# Changing an antibody Fv one residue at a time against a DUF1871 protein

The target is a DUF1871 domain-containing protein from Botrimarina mediterranea. The site is mostly helical, with a few loop residues, chiefly at the N-terminus, and it mixes nonpolar side chains with acidic and basic ones.

Target sequence: MRRVTGPQIEMVRPVLNKWDPIGVSQYVADEYDAYIADVVSLLLDGRSRDEIAAYLYRLGTEQIGLSGDQDRCLAAADKLLALDLPTEEY

Starting Fv: VH: QVQLQESGGGLVNLGGSMTLSCVASGFNIDTYEMSWVRQTPEKTLELVAAILPFVDLPYYPDTLKGRVTISRDNAKKTLYLQMSSLNFEDTALYYCARSEFLSHAMDYWGQGTTVTVSS VL: DIELTQSPPSLPVSLGDQVSISCRSSQSDNYSIFEKFIHWYLQKPGQSPKLVIYKLSNRASGVPDRFSGSGSGTDFTLKISRVAAEDLGLYFCSQSLYQPRTFGSGTKLEIK

The two are predicted to dock like this:
């Protein structure tokens, strides 16, 4: 089982803040922190661009209550997949 | 009203297998992280398994990996736990719990179902 | 796995007392967001655990304002300013940042 680590959290956090579907990241740096561990888990599991974007879309619509923005979610997924996450063996 | 009801506990043999069920009502089980947490006779709480919202991506403690499976059936609003190679240390009260995204905490727990492993 | 050690394991009180329960994390990697993923649960006798405090210091719905949570780094505290009978039971801290979620060793709040 791959584990979420501090370095991975710190790499994902700015991408989620830039995704910022609510538009608050310039005021609230921790608005999306609750999602970091799940997003790291998706990346470590090798989920596709479309799967990651669908996950973000459902966060926006189901948890945050927004109308959804597929292009925003796809762009964030691309940035997440471009991260070179450090992996640690246990 | 949110409710979680576990079932499937009872007496099981050492080295055996079990399947527990948790029926959820009042919410969509697909949209929450769902977990199995057990409480030992010493009252220690331990995560057994969790499954992410929206995707079928489970995670398990390393000590249980390889002999535990969590799954859900969204149509039946039911969460499952399958566990094999049961040991005496698996004797516990098994809870089903929901984690809420905003709080990031387990905001609802069921009443639990007891599993007793015997020789 | 992240170990959470609570102190004391048993805390005898009189009703109306102010009490504090300590939770210490084994995590030595103190990323600044860890403390925001500390939660507290109360398990009354014969009941399931119930959420009391989430994300360090936020009270769950229906939890009275005599409950407060605080802490930083690896050391966290639940404070009850005037213990009532309904506050008695077994308290657990928990962390949810690192997978798997883990729970503290427990503190039993009981009458002297």

All structures here are computed, as is the effect of each change, and none of it has been measured. Numbering is sequential along each chain and follows no antibody scheme. Each design is compared with the parent sequence, meaning the best one so far.

## Heavy-chain Phe54Gly

Phe54Gly, in CDR-H2, is predicted to destabilize the complex severely. In the parent sequence, this phenylalanine lies against target Tyr55, Arg58, Leu59, Glu62 and Gln63. An aromatic ring suits such a patch because it can cover both nonpolar residues and the carbon stems of long polar ones. Glycine removes that surface and loosens the backbone. The design has no reliable modelled pose, so lost packing is an inference from the old contacts. Phenylalanine stays.

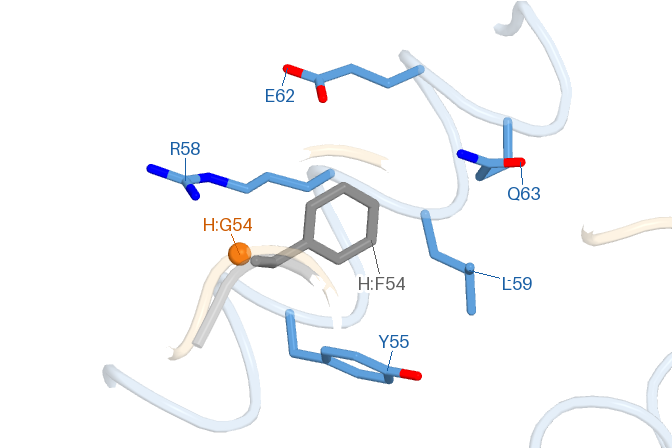
Heavy-chain Phe54Gly, with the old side chain in gray, the new residue in orange, and target Tyr55, Arg58, Leu59, Glu62 and Gln63 in blue. In every panel, a dashed line is a polar contact in that particular model; the text follows the consensus of the predictions, so the two can differ.

## Heavy-chain Leu57Ile

Computed binding goes down with Leu57Ile, also in CDR-H2. Leucine rests on target Ser41, Leu42 and Asp45, while isoleucine keeps the last two and trades Ser41 for Arg47. The two side chains are the same size, so shape is the likely cause: branching closer to the backbone may fit this helical surface less well. The change is dropped.

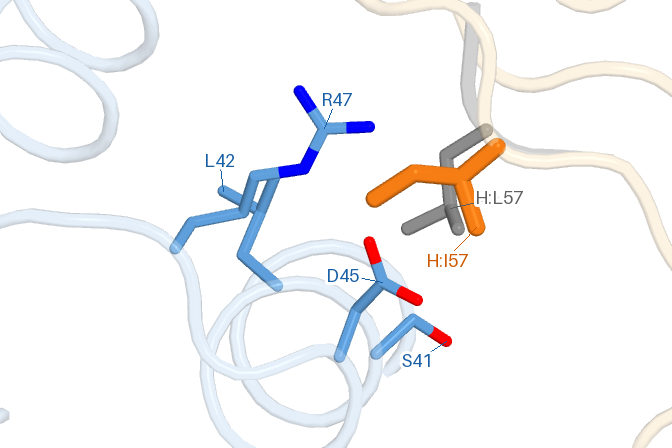
Heavy-chain Leu57Ile beside target Ser41, Leu42, Asp45 and Arg47.

## Heavy-chain Glu33Asn

The predicted effect of Glu33Asn in CDR-H1 is neutral. The glutamate sits near another negative charge, target Asp38, whereas the shorter, uncharged asparagine only grazes that residue. Nearby packing shifts too, with heavy-chain Leu52 replacing heavy-chain Val55 against target Leu42. You might expect relief of the repulsion to help, but it may cost little in the first place. The parent sequence is unchanged.

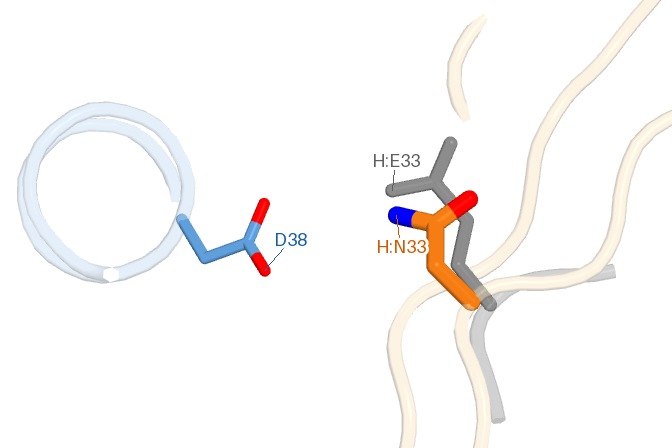
Heavy-chain Glu33Asn next to target Asp38.

## Heavy-chain Phe54Ala

Phe54Ala gives a large predicted loss. As with glycine, the complex cannot be placed with confidence, so there are no new contacts to interpret. Alanine lacks glycine's unusual flexibility, which points to the missing ring as the shared problem. A methyl group presumably covers too little of the target patch from Tyr55 to Gln63, and the design is set aside.

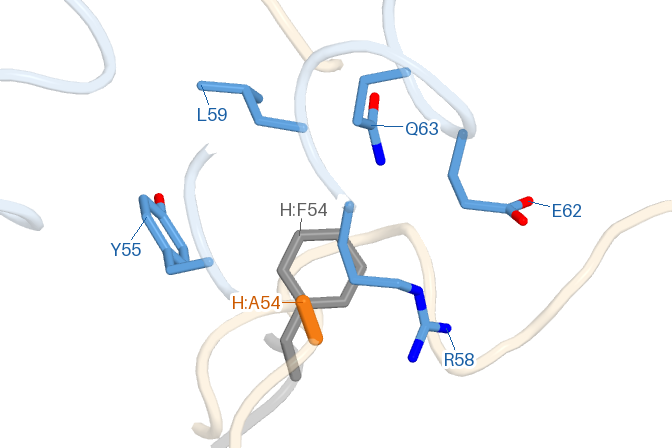
Heavy-chain Phe54Ala with target Tyr55, Arg58, Leu59, Glu62 and Gln63.

## Heavy-chain Phe101Pro

In CDR-H3, Phe101Pro is predicted to stabilize the complex. Phenylalanine contacts target Tyr35, Leu59 and Gln63, and proline keeps only Gln63. Meanwhile, heavy-chain Val55 shifts from target Leu42 to target Tyr55. These contacts do not explain the gain. Proline restricts the backbone and may hold the loop in a useful shape, though that is conjecture. Pro101 joins the parent sequence.

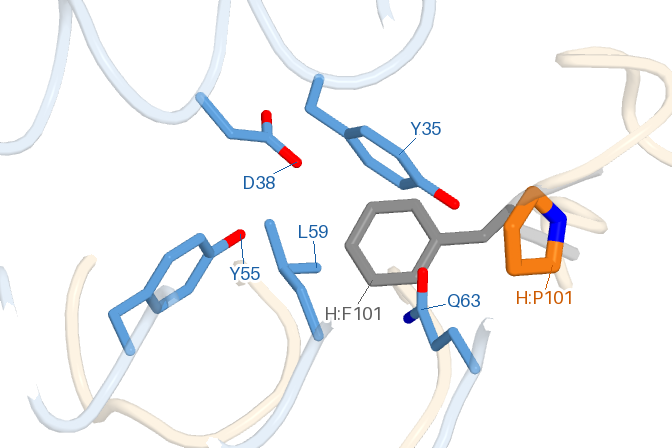
Heavy-chain Phe101Pro among target Tyr35, Asp38, Tyr55, Leu59 and Gln63.

## Light-chain Tyr98Phe

Tyr98Phe in CDR-L3 leaves computed binding about where it was. Tyrosine lies against target Thr5 and Ile9, and phenylalanine keeps both while adding Gly6. The ring probably does the packing here, with little help from the hydroxyl. Tyrosine is retained.

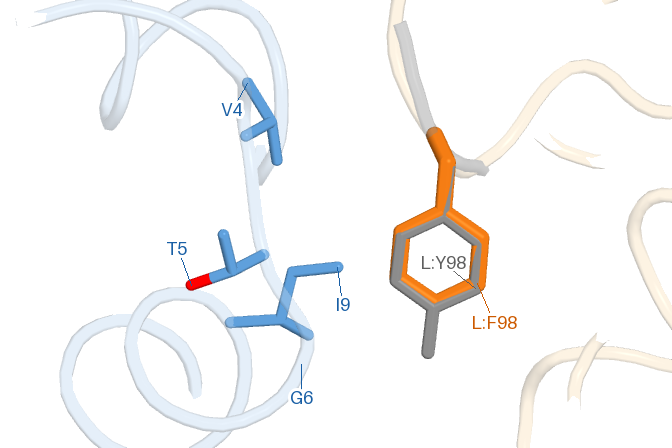
Light-chain Tyr98Phe near target Val4, Thr5, Gly6 and Ile9.

## Heavy-chain Leu102Lys

Leu102Lys in CDR-H3 brings a predicted gain. Leucine has no consistent contact with the target, and lysine merely brushes target Gln63, so direct contacts offer little explanation. A positive charge may suit the many acidic residues of the site, and lysine generally tolerates solvent exposure better than leucine. Lys102 is carried forward with Pro101.

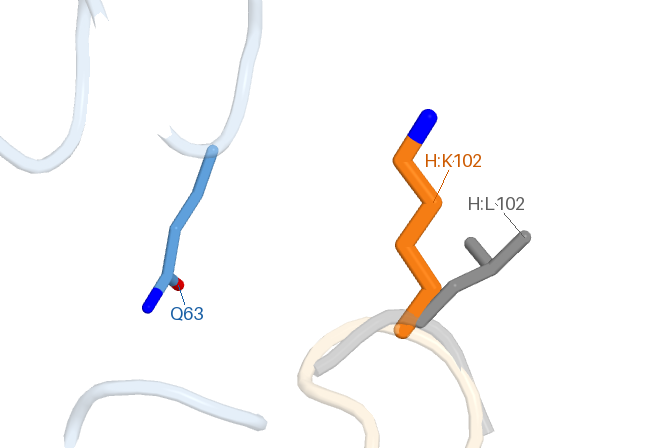
Heavy-chain Leu102Lys alongside target Gln63.

## Heavy-chain Leu52Pro

With Leu52Pro in CDR-H2, the prediction hardly moves. Leucine leans on target Asp38, which proline scarcely reaches. Elsewhere, heavy-chain Val55 regains target Leu42, and light-chain Gln99 loses its hydrogen bond to target Ser41. These shifts may cancel, or a nonpolar contact with an aspartate may simply be worth little. The parent sequence keeps leucine.

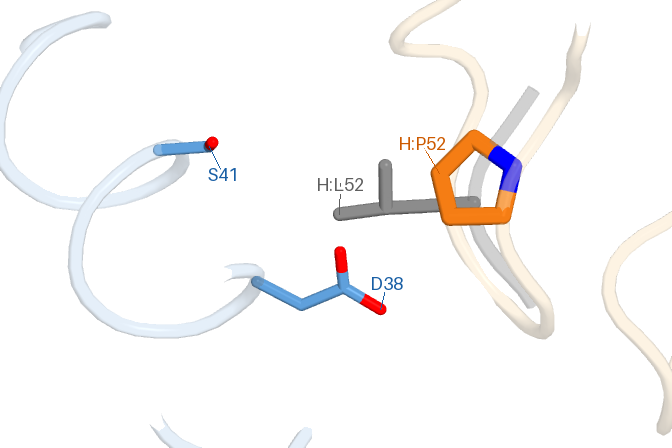
Heavy-chain Leu52Pro with target Asp38 and Ser41.

## Heavy-chain His104Phe

Computed binding goes down sharply with His104Phe in CDR-H3. Histidine sits against target Ala34 and hydrogen-bonds to its backbone. Phenylalanine still touches Ala34 and also reaches target Asp38, but its ring cannot form that bond. Heavy-chain Lys65 also loses contact with target Met1. The likeliest reading is that a polar backbone group loses its partner while a nonpolar ring ends up beside a carboxylate. Histidine stays.

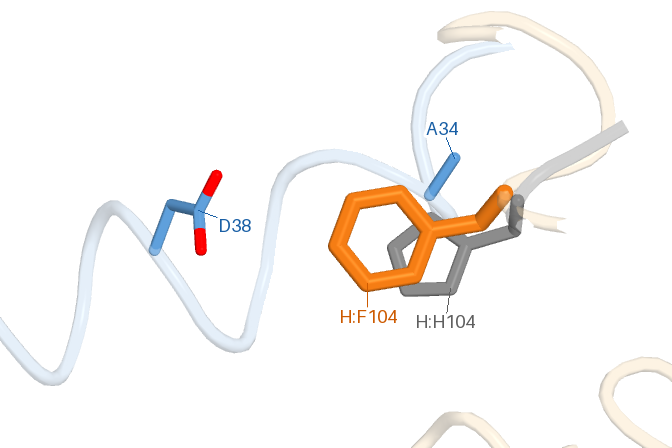
Heavy-chain His104Phe beside target Ala34 and Asp38.

## Heavy-chain Phe54Lys

The predicted effect of Phe54Lys is strongly negative. Like the ring, lysine contacts target Tyr55, Arg58, Leu59 and Gln63. It also forms a salt bridge with target Glu62 and a hydrogen bond from its backbone to target Arg58. Among other shifts, the bond between light-chain Gln99 and target Ser41 disappears. The new polar contacts look attractive, but a flexible, charged chain apparently cannot replace a broad, flat ring. The change is discarded.

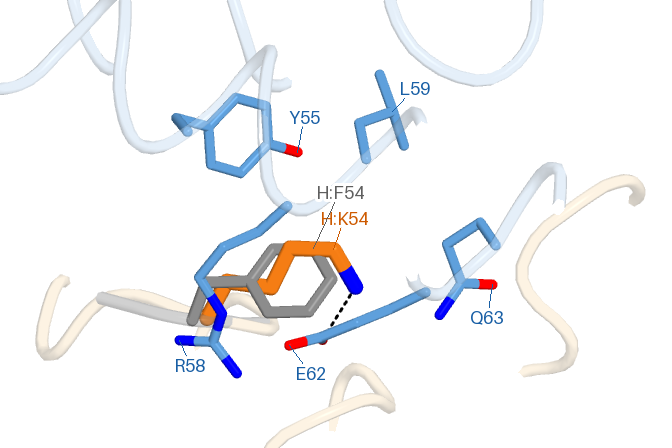
Heavy-chain Phe54Lys among target Tyr55, Arg58, Leu59, Glu62 and Gln63.

## Light-chain Tyr31Arg

Tyr31Arg in CDR-L1 produces no clear predicted gain or loss. Tyrosine rests against target Glu10, while arginine contacts both Gly6 and Glu10 and forms a salt bridge with the latter. Surface salt bridges often repay little more than the cost of displacing water and ordering the side chains, which may be the case here. The parent sequence stands.

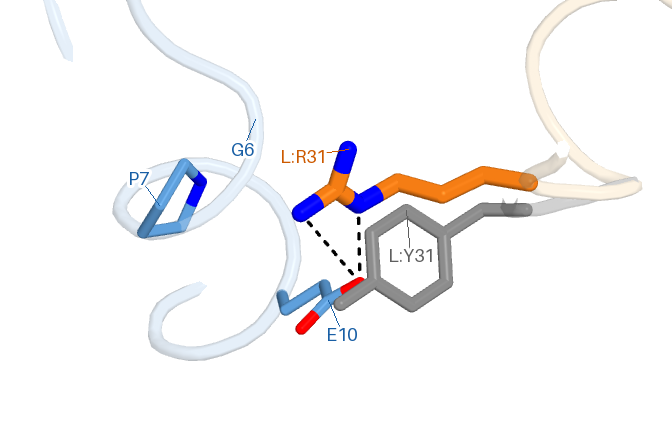
Light-chain Tyr31Arg near target Gly6, Pro7 and Glu10.

## Light-chain Tyr31Gln

Computed binding also holds steady with Tyr31Gln. Glutamine gives up the contact with target Glu10 and finds no lasting partner, but light-chain Asn30 now hydrogen-bonds to that glutamate. Light-chain Gln99 picks up target Ala37, and light-chain Asp1 loses its salt bridge to target Arg3. Since tyrosine, arginine and glutamine fare alike, the position seems tolerant, perhaps because a neighbor can compensate. Tyrosine remains.

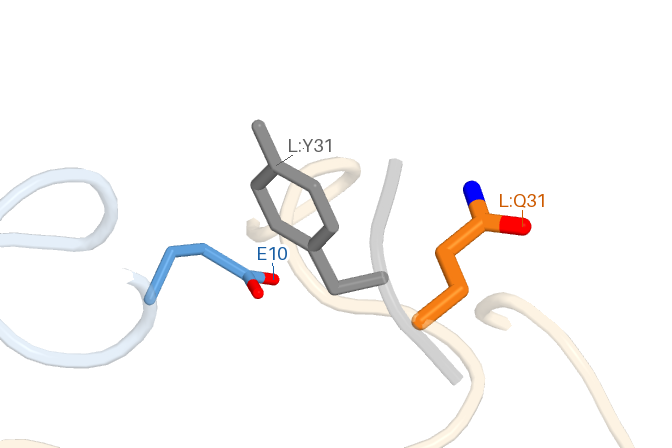
Light-chain Tyr31Gln next to target Glu10.

## Heavy-chain Tyr59Phe

Computed binding goes up with Tyr59Phe in CDR-H2. Although the tyrosine touches target Met1 in the starting Fv, it has no persistent contact in the current parent sequence. Phenylalanine settles against target Met1 and Ser41, suggesting that the ring fits more closely without its hydroxyl.

Other contacts move as well and may contribute. Heavy-chain Leu57 reaches target Met1, heavy-chain Lys102 forms a salt bridge with target Glu31, and light-chain Tyr98 meets target Val4. In exchange, heavy-chain Lys65 leaves target Met1, and light-chain Gln99 loses its bond to target Ser41. Phe59 enters the parent sequence.

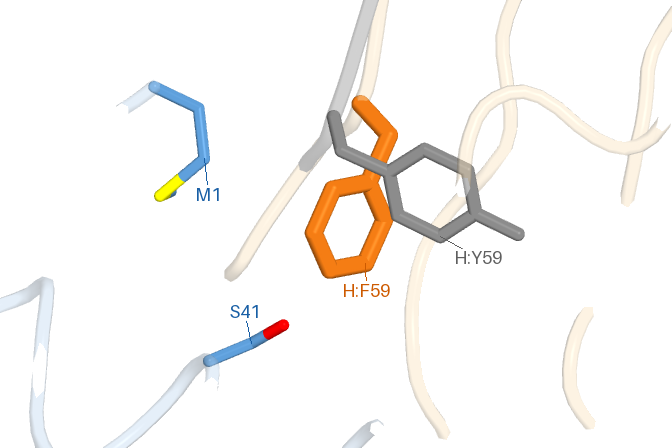
Heavy-chain Tyr59Phe with target Met1 and Ser41.

## Heavy-chain Leu52Met

Leu52Met is predicted to leave the complex about as stable as before. Methionine keeps leucine's contact with target Asp38 and extends to Leu42 and Tyr55. However, heavy-chain Phe59 and His104 lose their packing against target Ser41 and Ala34, respectively, and light-chain Arg101 loses a salt bridge to target Asp38. The longer side chain seems to gain contacts at the expense of others. It is not adopted.

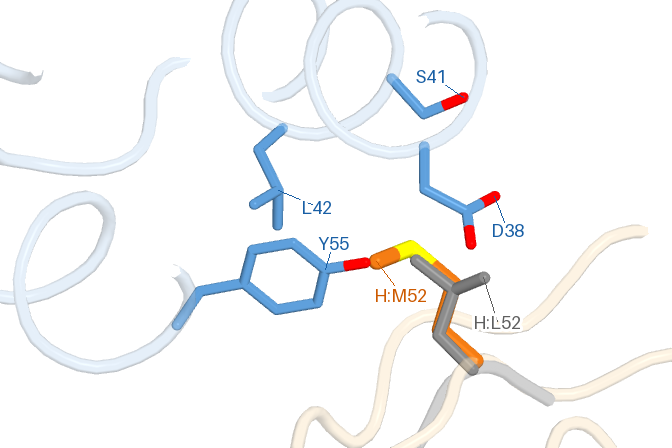
Heavy-chain Leu52Met among target Asp38, Ser41, Leu42 and Tyr55.

## Heavy-chain Phe54Glu

A large predicted loss follows from Phe54Glu. Glutamate still lies against target Tyr55, Arg58 and Glu62, and it hydrogen-bonds to Gln63 and, through its backbone, to Arg58. It no longer touches target Leu59, however. Heavy-chain Asp30 loses its salt bridge to target Arg58, and heavy-chain Thr31 and Leu57 come away from target Glu62 and Met1, respectively. Charge repulsion may add to the damage, but lysine also fares badly, so loss of the ring is the simplest explanation. Phenylalanine is kept.

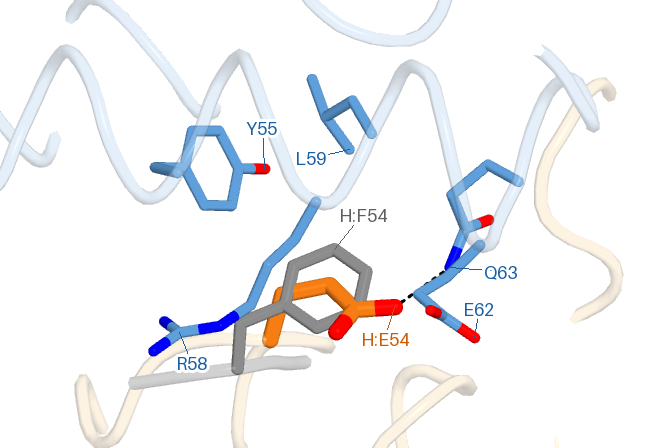
Heavy-chain Phe54Glu beside target Tyr55, Arg58, Leu59, Glu62 and Gln63.

## The resulting Fv

The best design carries heavy-chain Tyr59Phe, Phe101Pro and Leu102Lys with the original light chain. Its modelled interface is confident, and its predicted gain over the start is large.

Final Fv: VH: QVQLQESGGGLVNLGGSMTLSCVASGFNIDTYEMSWVRQTPEKTLELVAAILPFVDLPFYPDTLKGRVTISRDNAKKTLYLQMSSLNFEDTALYYCARSEPKSHAMDYWGQGTTVTVSS VL: DIELTQSPPSLPVSLGDQVSISCRSSQSDNYSIFEKFIHWYLQKPGQSPKLVIYKLSNRASGVPDRFSGSGSGTDFTLKISRVAAEDLGLYFCSQSLYQPRTFGSGTKLEIK

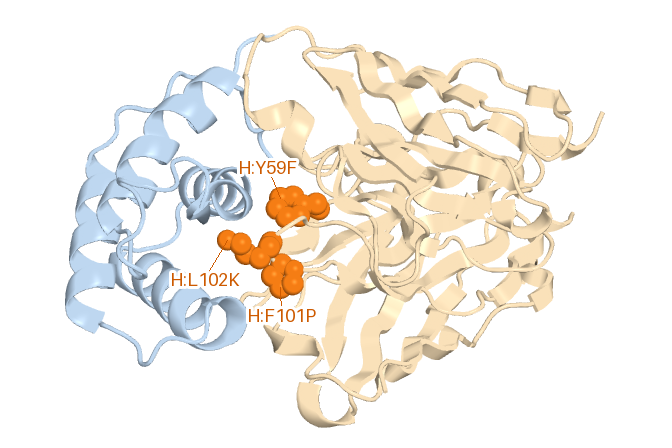
The whole final complex, with the target in pale blue, the Fv in pale orange, and heavy-chain Phe59, Pro101 and Lys102 as orange spheres.

## What this target wants from a binder

Above all, the predictions favor keeping two heavy-chain residues: Phe54, whose aromatic ring covers the target patch around Tyr55 and Leu59, and His104, whose polar ring hydrogen-bonds to the backbone of target Ala34. They also favor nonpolar heavy-chain Leu57 and Phe59 against target Met1 and Ser41. In CDR-H3 they prefer a rigid Pro101 and a positive Lys102, which in the final complex pairs with both the side chain and the backbone of target Glu31.

Heavy-chain positions 33 and 52 and light-chain positions 31 and 98 accept the changes tried without any predicted benefit. The choices to avoid are small or charged residues at heavy-chain 54, phenylalanine at heavy-chain 104 and isoleucine at heavy-chain 57. An added salt bridge or a wider set of contacts is not, by itself, enough to raise computed binding at this site.